Side-chain replacements in a nanobody designed against the methanesulfonate monooxygenase ferredoxin subunit

The target is the ferredoxin subunit of methanesulfonate monooxygenase from Pseudomonadota. Its binding site spans strands and adjoining loops, where nonpolar side chains lie among polar and acidic ones.

Target sequence: MNADDPTWSKLCSLAELKEDALHPMEIDGIPVLVVNGRDKRLVIPRSCPHMANSLAEGAFDGHVLTCTKHLWQWSIDEGGEPVGMAEAPLLCYETLESNGELFCRAATELKYEHEDDDA

Starting nanobody sequence: QVQLVETGGGLVQAGGSLRLSCAASGNISSFYTVGWYRQAPGKQRELVAAIIRGGIIVYADSVQGRFTISRDNAKNAVYLQMNSLTPEDTAVYFCNAFDISGRRVSPEDLYWGQGTQVTVSS

The two are predicted to dock like this:
């Protein structure tokens, strides 16, 4: 993949990301969360897949992200797959890392079913 | 296979205290998450408190400041100290454990105790 493709937007420098940390950010007005894990990095929506709650305030140990409202948990190492009590995976934005920069495709905000305007 | 057994439930006056214990047959220190859920009559089971690997502790908003979860690895047990109890705390309390080696929710990756009744009279 090539960062010159205009569908990629620069999100941040990799040097800005702290190890084992959550980084709330925006890309073109869309709120996202960079999950900078020990072994893997994901860019996800801030909303919990379960209910209206922000994952930016979640617990993260570098491997597992926990939403503290109902204790839904996801393995970041396995791309946001649910573990424990969670019943749905994390939605993930496409990412590209090039020349020390993190790029993201976020043409539309990824939303979970509970976030539908008519629901 | 791990078995979890809760004890310490009972009847208590409002404002009182109880301490629940959960004894495990397996090595509870190896689990990613251990904790307590409760279910009141006519309500869904809800999280009360949990300890996540690394010592991160989570409480439901409704119990924050009144309940304390702790773990004793030498005794292979998890405790829930419940203070300032109100009738709204009346429920069956379940011990729960989860091991990270499981990838998705399944009966083999999640362990539940049989439950212990807590009844708070006004």

All structures and outcomes described here come from computation and not from experiment. Replacements are made in the best nanobody so far, called the working design, and residues belong to the nanobody unless assigned to the target.

In the starting model, framework Leu47 and CDR2 residues Ala50 and Val58 gather around target Leu71. In CDR1, Tyr32 and Thr33 hydrogen-bond to target Asp61 and Gln73, respectively. CDR3 lays Phe98 and Leu110 along the target loop from Val83 to Met85, while Arg103 and Arg104 pair with target Glu78 and Glu81.

Trial 1 changes Tyr32 to His, Arg53 to Leu and Phe98 to Arg, and is predicted to destabilize the complex. Beforehand, Tyr32 contacts target Asp61 and Val64, Arg53 in CDR2 grazes target Asp61, and Phe98 covers target Gln73, Val83 and Gly84. The variant cannot be placed reliably, so its contacts offer no explanation.

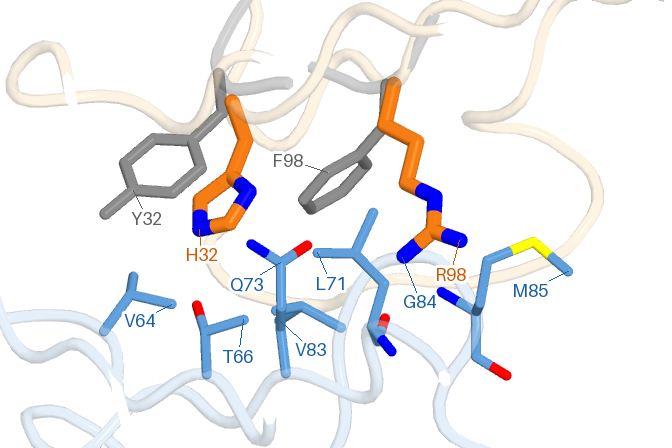
Tyr32 to His and Phe98 to Arg, overlaid on the earlier pose near target Val64, Gln73 and Val83, with old side chains gray, new ones orange and target residues blue. These views use one predicted model apiece and draw its polar contacts as dashes; only those that persist from model to model count as bonds in the text.

Trial 2 combines Gly55 to Asp with Phe98 to Arg, which is computed to be strongly unfavorable. Gly55 in CDR2 has no steady target contact, and the variant has no dependable pose. Losing either glycine's backbone freedom or the aromatic packing could contribute.

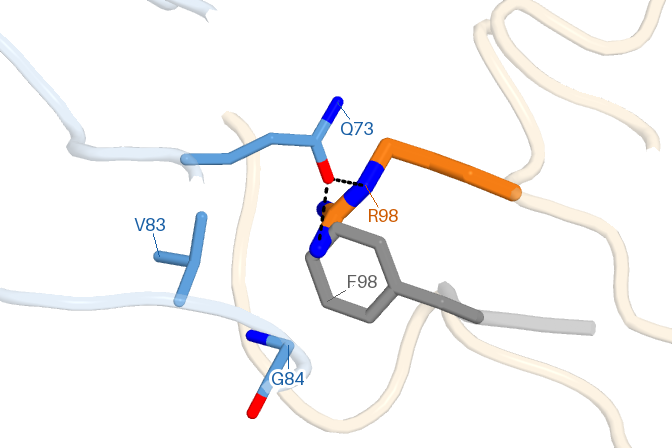
Phe98 to Arg beside target Gln73, Val83 and Gly84.

In trial 3, Tyr32 to Lys and Arg103 to Ser are predicted to destabilize the complex. They remove the ring lying against target Asp61 and Val64 and the charge paired with target Glu78. Either loss may matter, but the new binding geometry is uncertain.

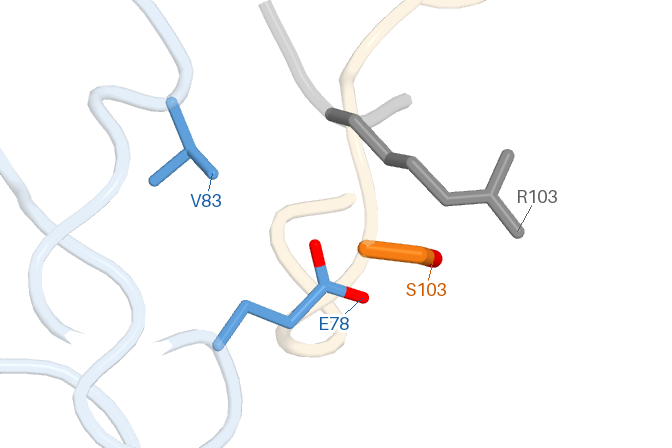
Arg103 to Ser, overlaid on the earlier pose near target Glu78 and Val83.

Trial 4 changes Arg53 to Leu, Phe98 to Arg and Ser106 to Gly, and a large destabilization is predicted. Of the original residues, only Phe98 makes substantial target contact, and Ser106 in CDR3 makes none that persists. With no reliable model of the variant, the cause remains open.

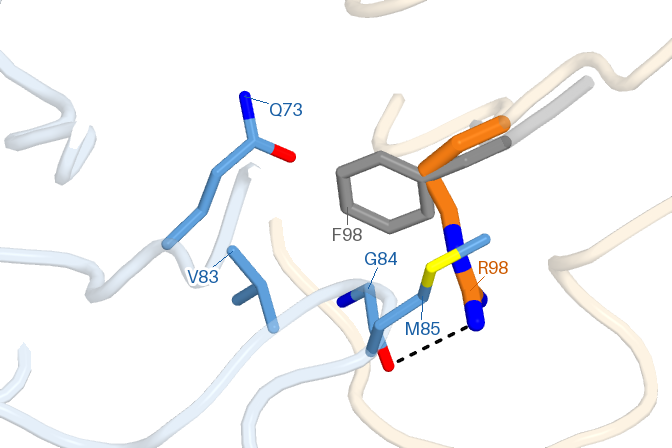
Phe98 to Arg near target Gln73, Val83, Gly84 and Met85.

Trial 5 changes Tyr32 to His, Ile56 to Met and Ile100 to Met, a combination computed to be favorable. His32 keeps the packing against target Val64 but loses the hydrogen bond to target Asp61, and Met56 in CDR2 meets target Ala59 as isoleucine does. In CDR3, Ile100 only brushes target Val64, whereas the longer, flexible Met100 rests against target Val64 and Val83. Better nonpolar coverage may help, though no replacement is tested alone. All three enter the working design.

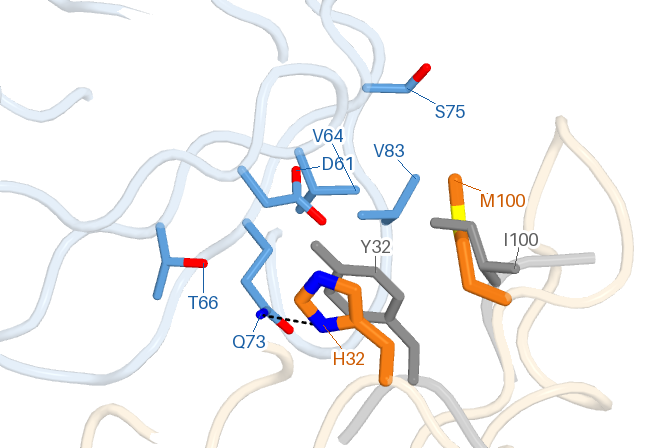
Tyr32 to His and Ile100 to Met near target Asp61, Val64 and Val83.

In trial 6, Met100 to Ile and Val105 to Ile leave predicted stability essentially unchanged. Ile100 loses steady contact, while CDR3 position 105 touches target Val83 with either side chain. Target Leu71 gains Thr33 as a neighbor and loses Val58. This cautions against crediting Met100 alone for the preceding gain, and the working design stays as it is.

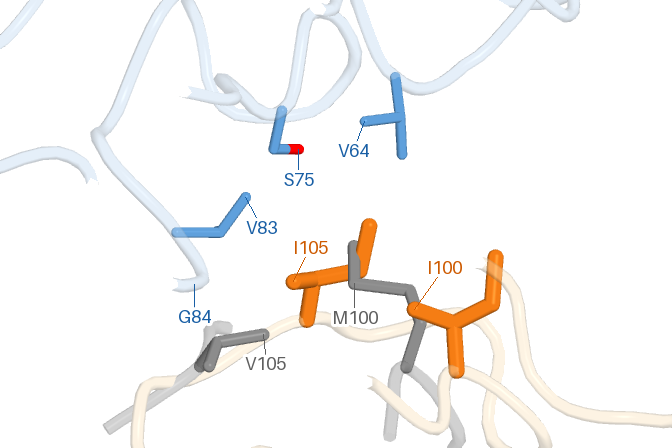
Met100 to Ile and Val105 to Ile near target Val64, Ser75 and Val83.

Trial 7 pairs Val58 to Ser with Phe98 to Leu and is computed to be roughly neutral. Ser58 trades packing against target Thr68 and Leu71 for a hydrogen bond to the backbone of that threonine. The smaller Leu98 only skims the surface covered by phenylalanine, while Thr33 gains contact with target Leu71. Gains and losses may cancel, and neither replacement is kept.

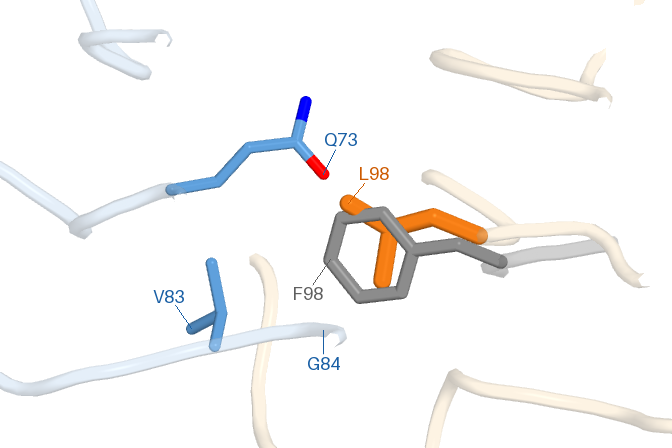
Phe98 to Leu beside target Gln73, Val83 and Gly84.

In trial 8, Met100 to Tyr and Leu110 to Asn are predicted to stabilize the complex. Where methionine meets only valines, Tyr100 lies against target His63, Val64 and Ser75 and hydrogen-bonds to target Ser75 and Asp77. Asn110 exchanges packing against target Gly84 and Met85 for a hydrogen bond to that glycine's backbone, and Val105 leaves target Val83. A hydroxyl-bearing ring and an amide plausibly suit this partly polar surface. Both are carried forward.

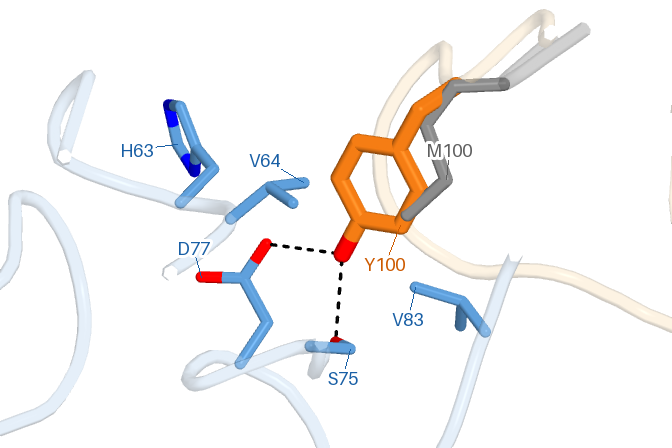
Met100 to Tyr among target His63, Val64, Ser75 and Asp77.

Trial 9 changes Thr33 to Gln, Arg104 to Gln and Glu108 to Asp, with a strongly unfavorable computed result. In the working design, Thr33 hydrogen-bonds to target Gln73, Arg104 now only grazes target Val83, and Glu108 in CDR3 has no steady partner. A longer side chain may fit poorly at position 33, but no trustworthy pose is available to confirm this.

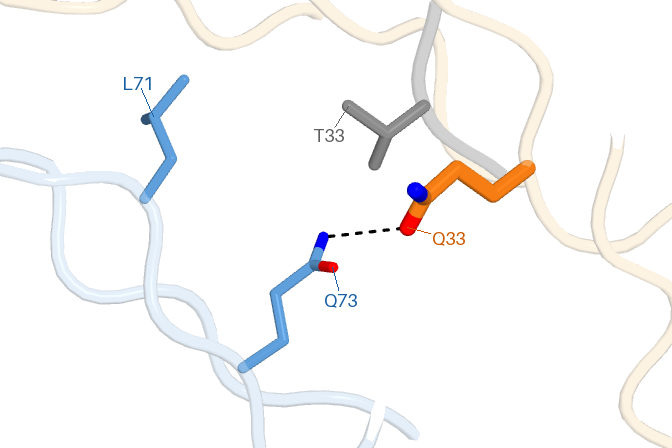
Thr33 to Gln near target Leu71 and Gln73.

Trial 10 combines Phe98 to Arg with Glu108 to Asn and is computed to be favorable. In place of the ring's packing, Arg98 hydrogen-bonds to target Gln73 and the backbone of target Leu71, and lies against target Met85. Tyr100 gains contacts with target Gln73 and Val83, giving up target His63 and its hydrogen bond to target Ser75. Arg53 loses a salt bridge to target Asp61, and position 108 still has no steady contact.

Arginine's reach and hydrogen-bond donors may explain the gain, although Asn108 could contribute indirectly. Because Arg98 also appears in the unfavorable trials 1, 2 and 4, any benefit seems to depend on the accompanying residues, perhaps Tyr100 and Asn110. Both replacements join the working design.

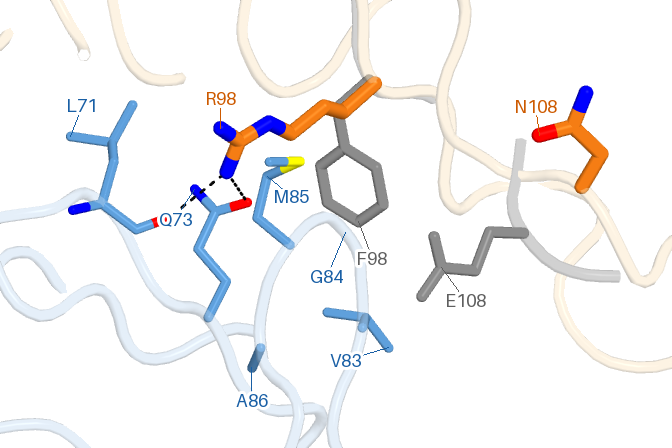
Phe98 to Arg and Glu108 to Asn, with target Leu71, Gln73 and Met85.

In trial 11, Arg53 to Leu and Val105 to Leu are predicted to destabilize the complex. Leu53 sits more fully against target Asp61, Leu105 brushes target Glu78, and framework Tyr37 reaches target Met85. However, Arg103 loses its salt bridge to target Glu78, its hydrogen bond to the backbone of target Pro82 and its packing against target Val83. Leucines beside carboxylates are probably poor compensation.

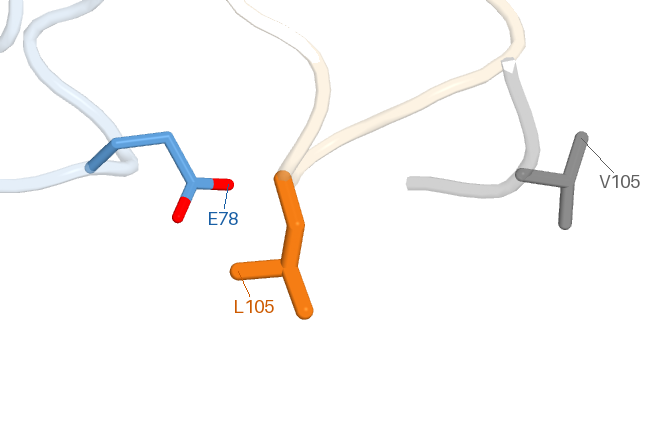
Val105 to Leu near target Glu78, with the earlier nanobody overlaid on the new pose.

Trial 12 changes Gly55 to Asp and Asp99 to Ser, and is computed to be highly unfavorable. Neither position contacts the target steadily before or after, yet Arg103 loses the same interactions while Tyr37 again meets target Met85. An indirect effect on the shape of CDR2 or CDR3 is possible, but the contacts do not explain the size of the penalty.

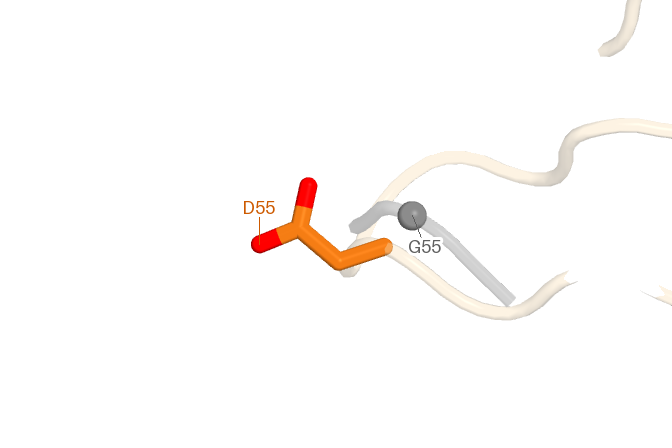
Gly55 to Asp, with no target residue close enough to be drawn.

For trial 13, Asp99 to Ser with Tyr100 to Ile, destabilization is predicted. Ser99 makes no steady contact. Ile100 still meets target Val64 and Val83, but its side chain cannot hydrogen-bond to target Gln73. Arg103 again loses its hold on target Glu78, Pro82 and Val83, which a restored salt bridge between Arg53 and target Asp61 apparently does not offset.

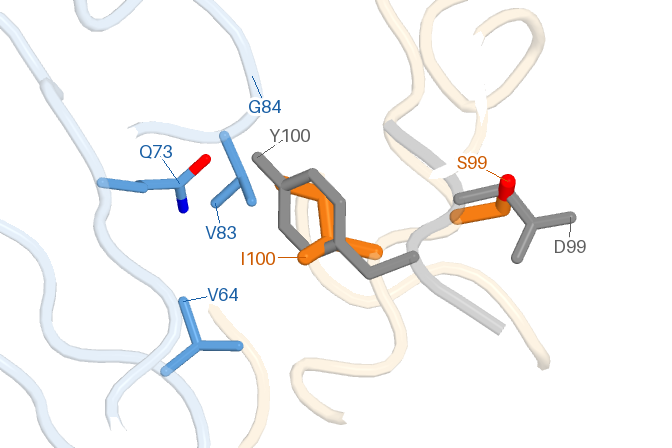
Asp99 to Ser and Tyr100 to Ile, with target Val64, Gln73, Val83 and Gly84.

In trial 14, Gly55 to Asp and Met56 to Ile are computed to be unfavorable. Asp55 finds no partner, and position 56 keeps its contact with target Ala59. Elsewhere, Arg53 pairs with target Asp61, but Ile52 in CDR2 leaves target Ala59 and Arg103 loses its bonds to target Glu78 and Pro82. The cost therefore appears to be indirect.

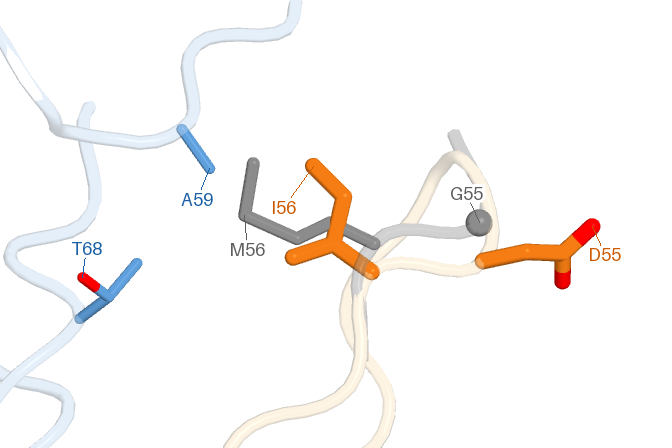
Gly55 to Asp and Met56 to Ile, with target Ala59 and Thr68.

Trial 15 joins Arg53 to Leu with Tyr100 to Ile and is predicted to destabilize the complex. Leu53 settles against target Asp61, and Ile100 retains only packing against target Gln73. His32 switches its hydrogen bond from target Asp61 to Gln73, the Gly102 backbone bonds to target Ser75, and Arg103 releases target Glu78 and Pro82. As in trial 13, isoleucine seems an incomplete substitute for tyrosine, though its effect is not isolated.

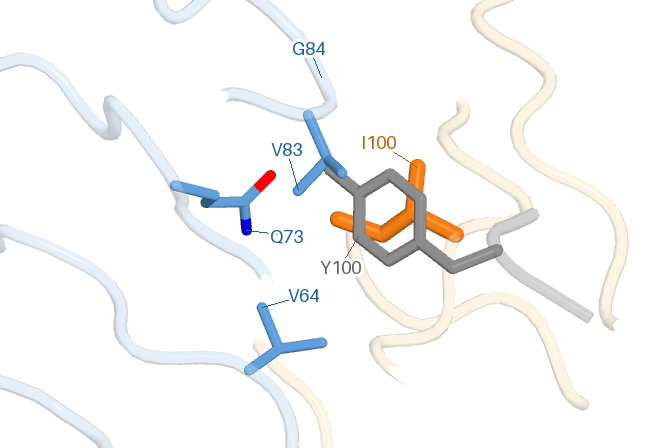
Tyr100 to Ile near target Val64, Gln73, Val83 and Gly84.

Trial 16 changes Thr33 to Arg, Ile52 to Val and Asn110 to Tyr, and is computed to be strongly unfavorable. Beforehand, Thr33 bonds to target Gln73, Ile52 spans target Ala59, Thr66 and Leu71, and Asn110 rests on target Gly84. Crowding by the larger side chains or lost packing from the shorter valine could be responsible, but the variant's placement is too uncertain to tell.

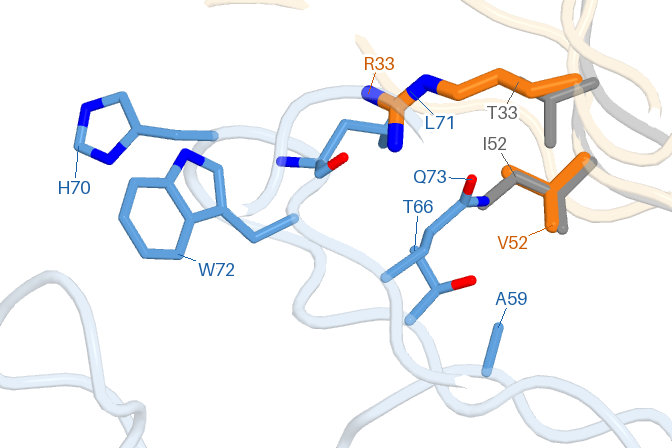
Thr33 to Arg and Ile52 to Val, overlaid on the earlier pose near target Ala59, Thr66, Leu71 and Gln73.

The best design is that of trial 10, which has a confidently modelled interface and is predicted to form a far more stable complex than the starting nanobody. It carries His32, Met56, Arg98, Tyr100, Asn108 and Asn110.

Final nanobody sequence: QVQLVETGGGLVQAGGSLRLSCAASGNISSFHTVGWYRQAPGKQRELVAAIIRGGMIVYADSVQGRFTISRDNAKNAVYLQMNSLTPEDTAVYFCNARDYSGRRVSPNDNYWGQGTQVTVSS

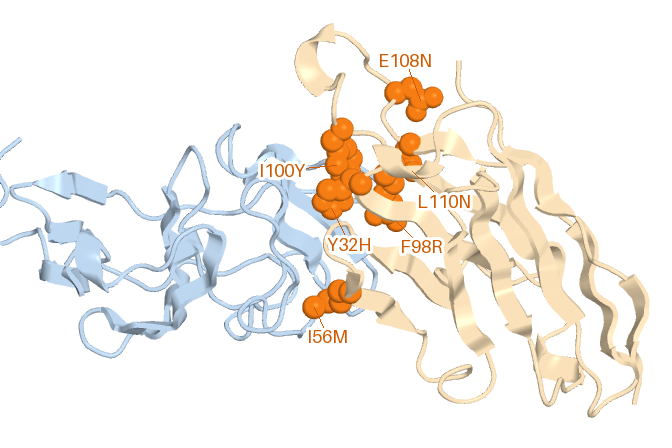
The final complex, with the target pale blue, the nanobody pale orange and side chains that differ from the start as orange spheres.

Against this target, the predictions favor nonpolar side chains at nanobody positions 47, 50, 52, 56 and 58 to cover target Ala59, Thr66, Thr68 and Leu71, with framework Trp112 against target Met85. Around target Gln73 they favor hydrogen bonding from a small Thr33, an aromatic Tyr100 that also covers target Val64 and Val83, and, in that setting, Arg98. His32 meets target Asp61, a compact Asn110 fits beside target Gly84, and a positive Arg103 pairs with target Glu78 and Glu81.

The predictions disfavor combinations that enlarge position 33, place Leu at 53, Asp at 55 or Ser at 99, exchange Tyr100 for Ile, or remove or dislodge Arg103. Each of these preferences rests on replacements made in groups, and a side chain that accompanies a predicted loss in one background can accompany a gain in another.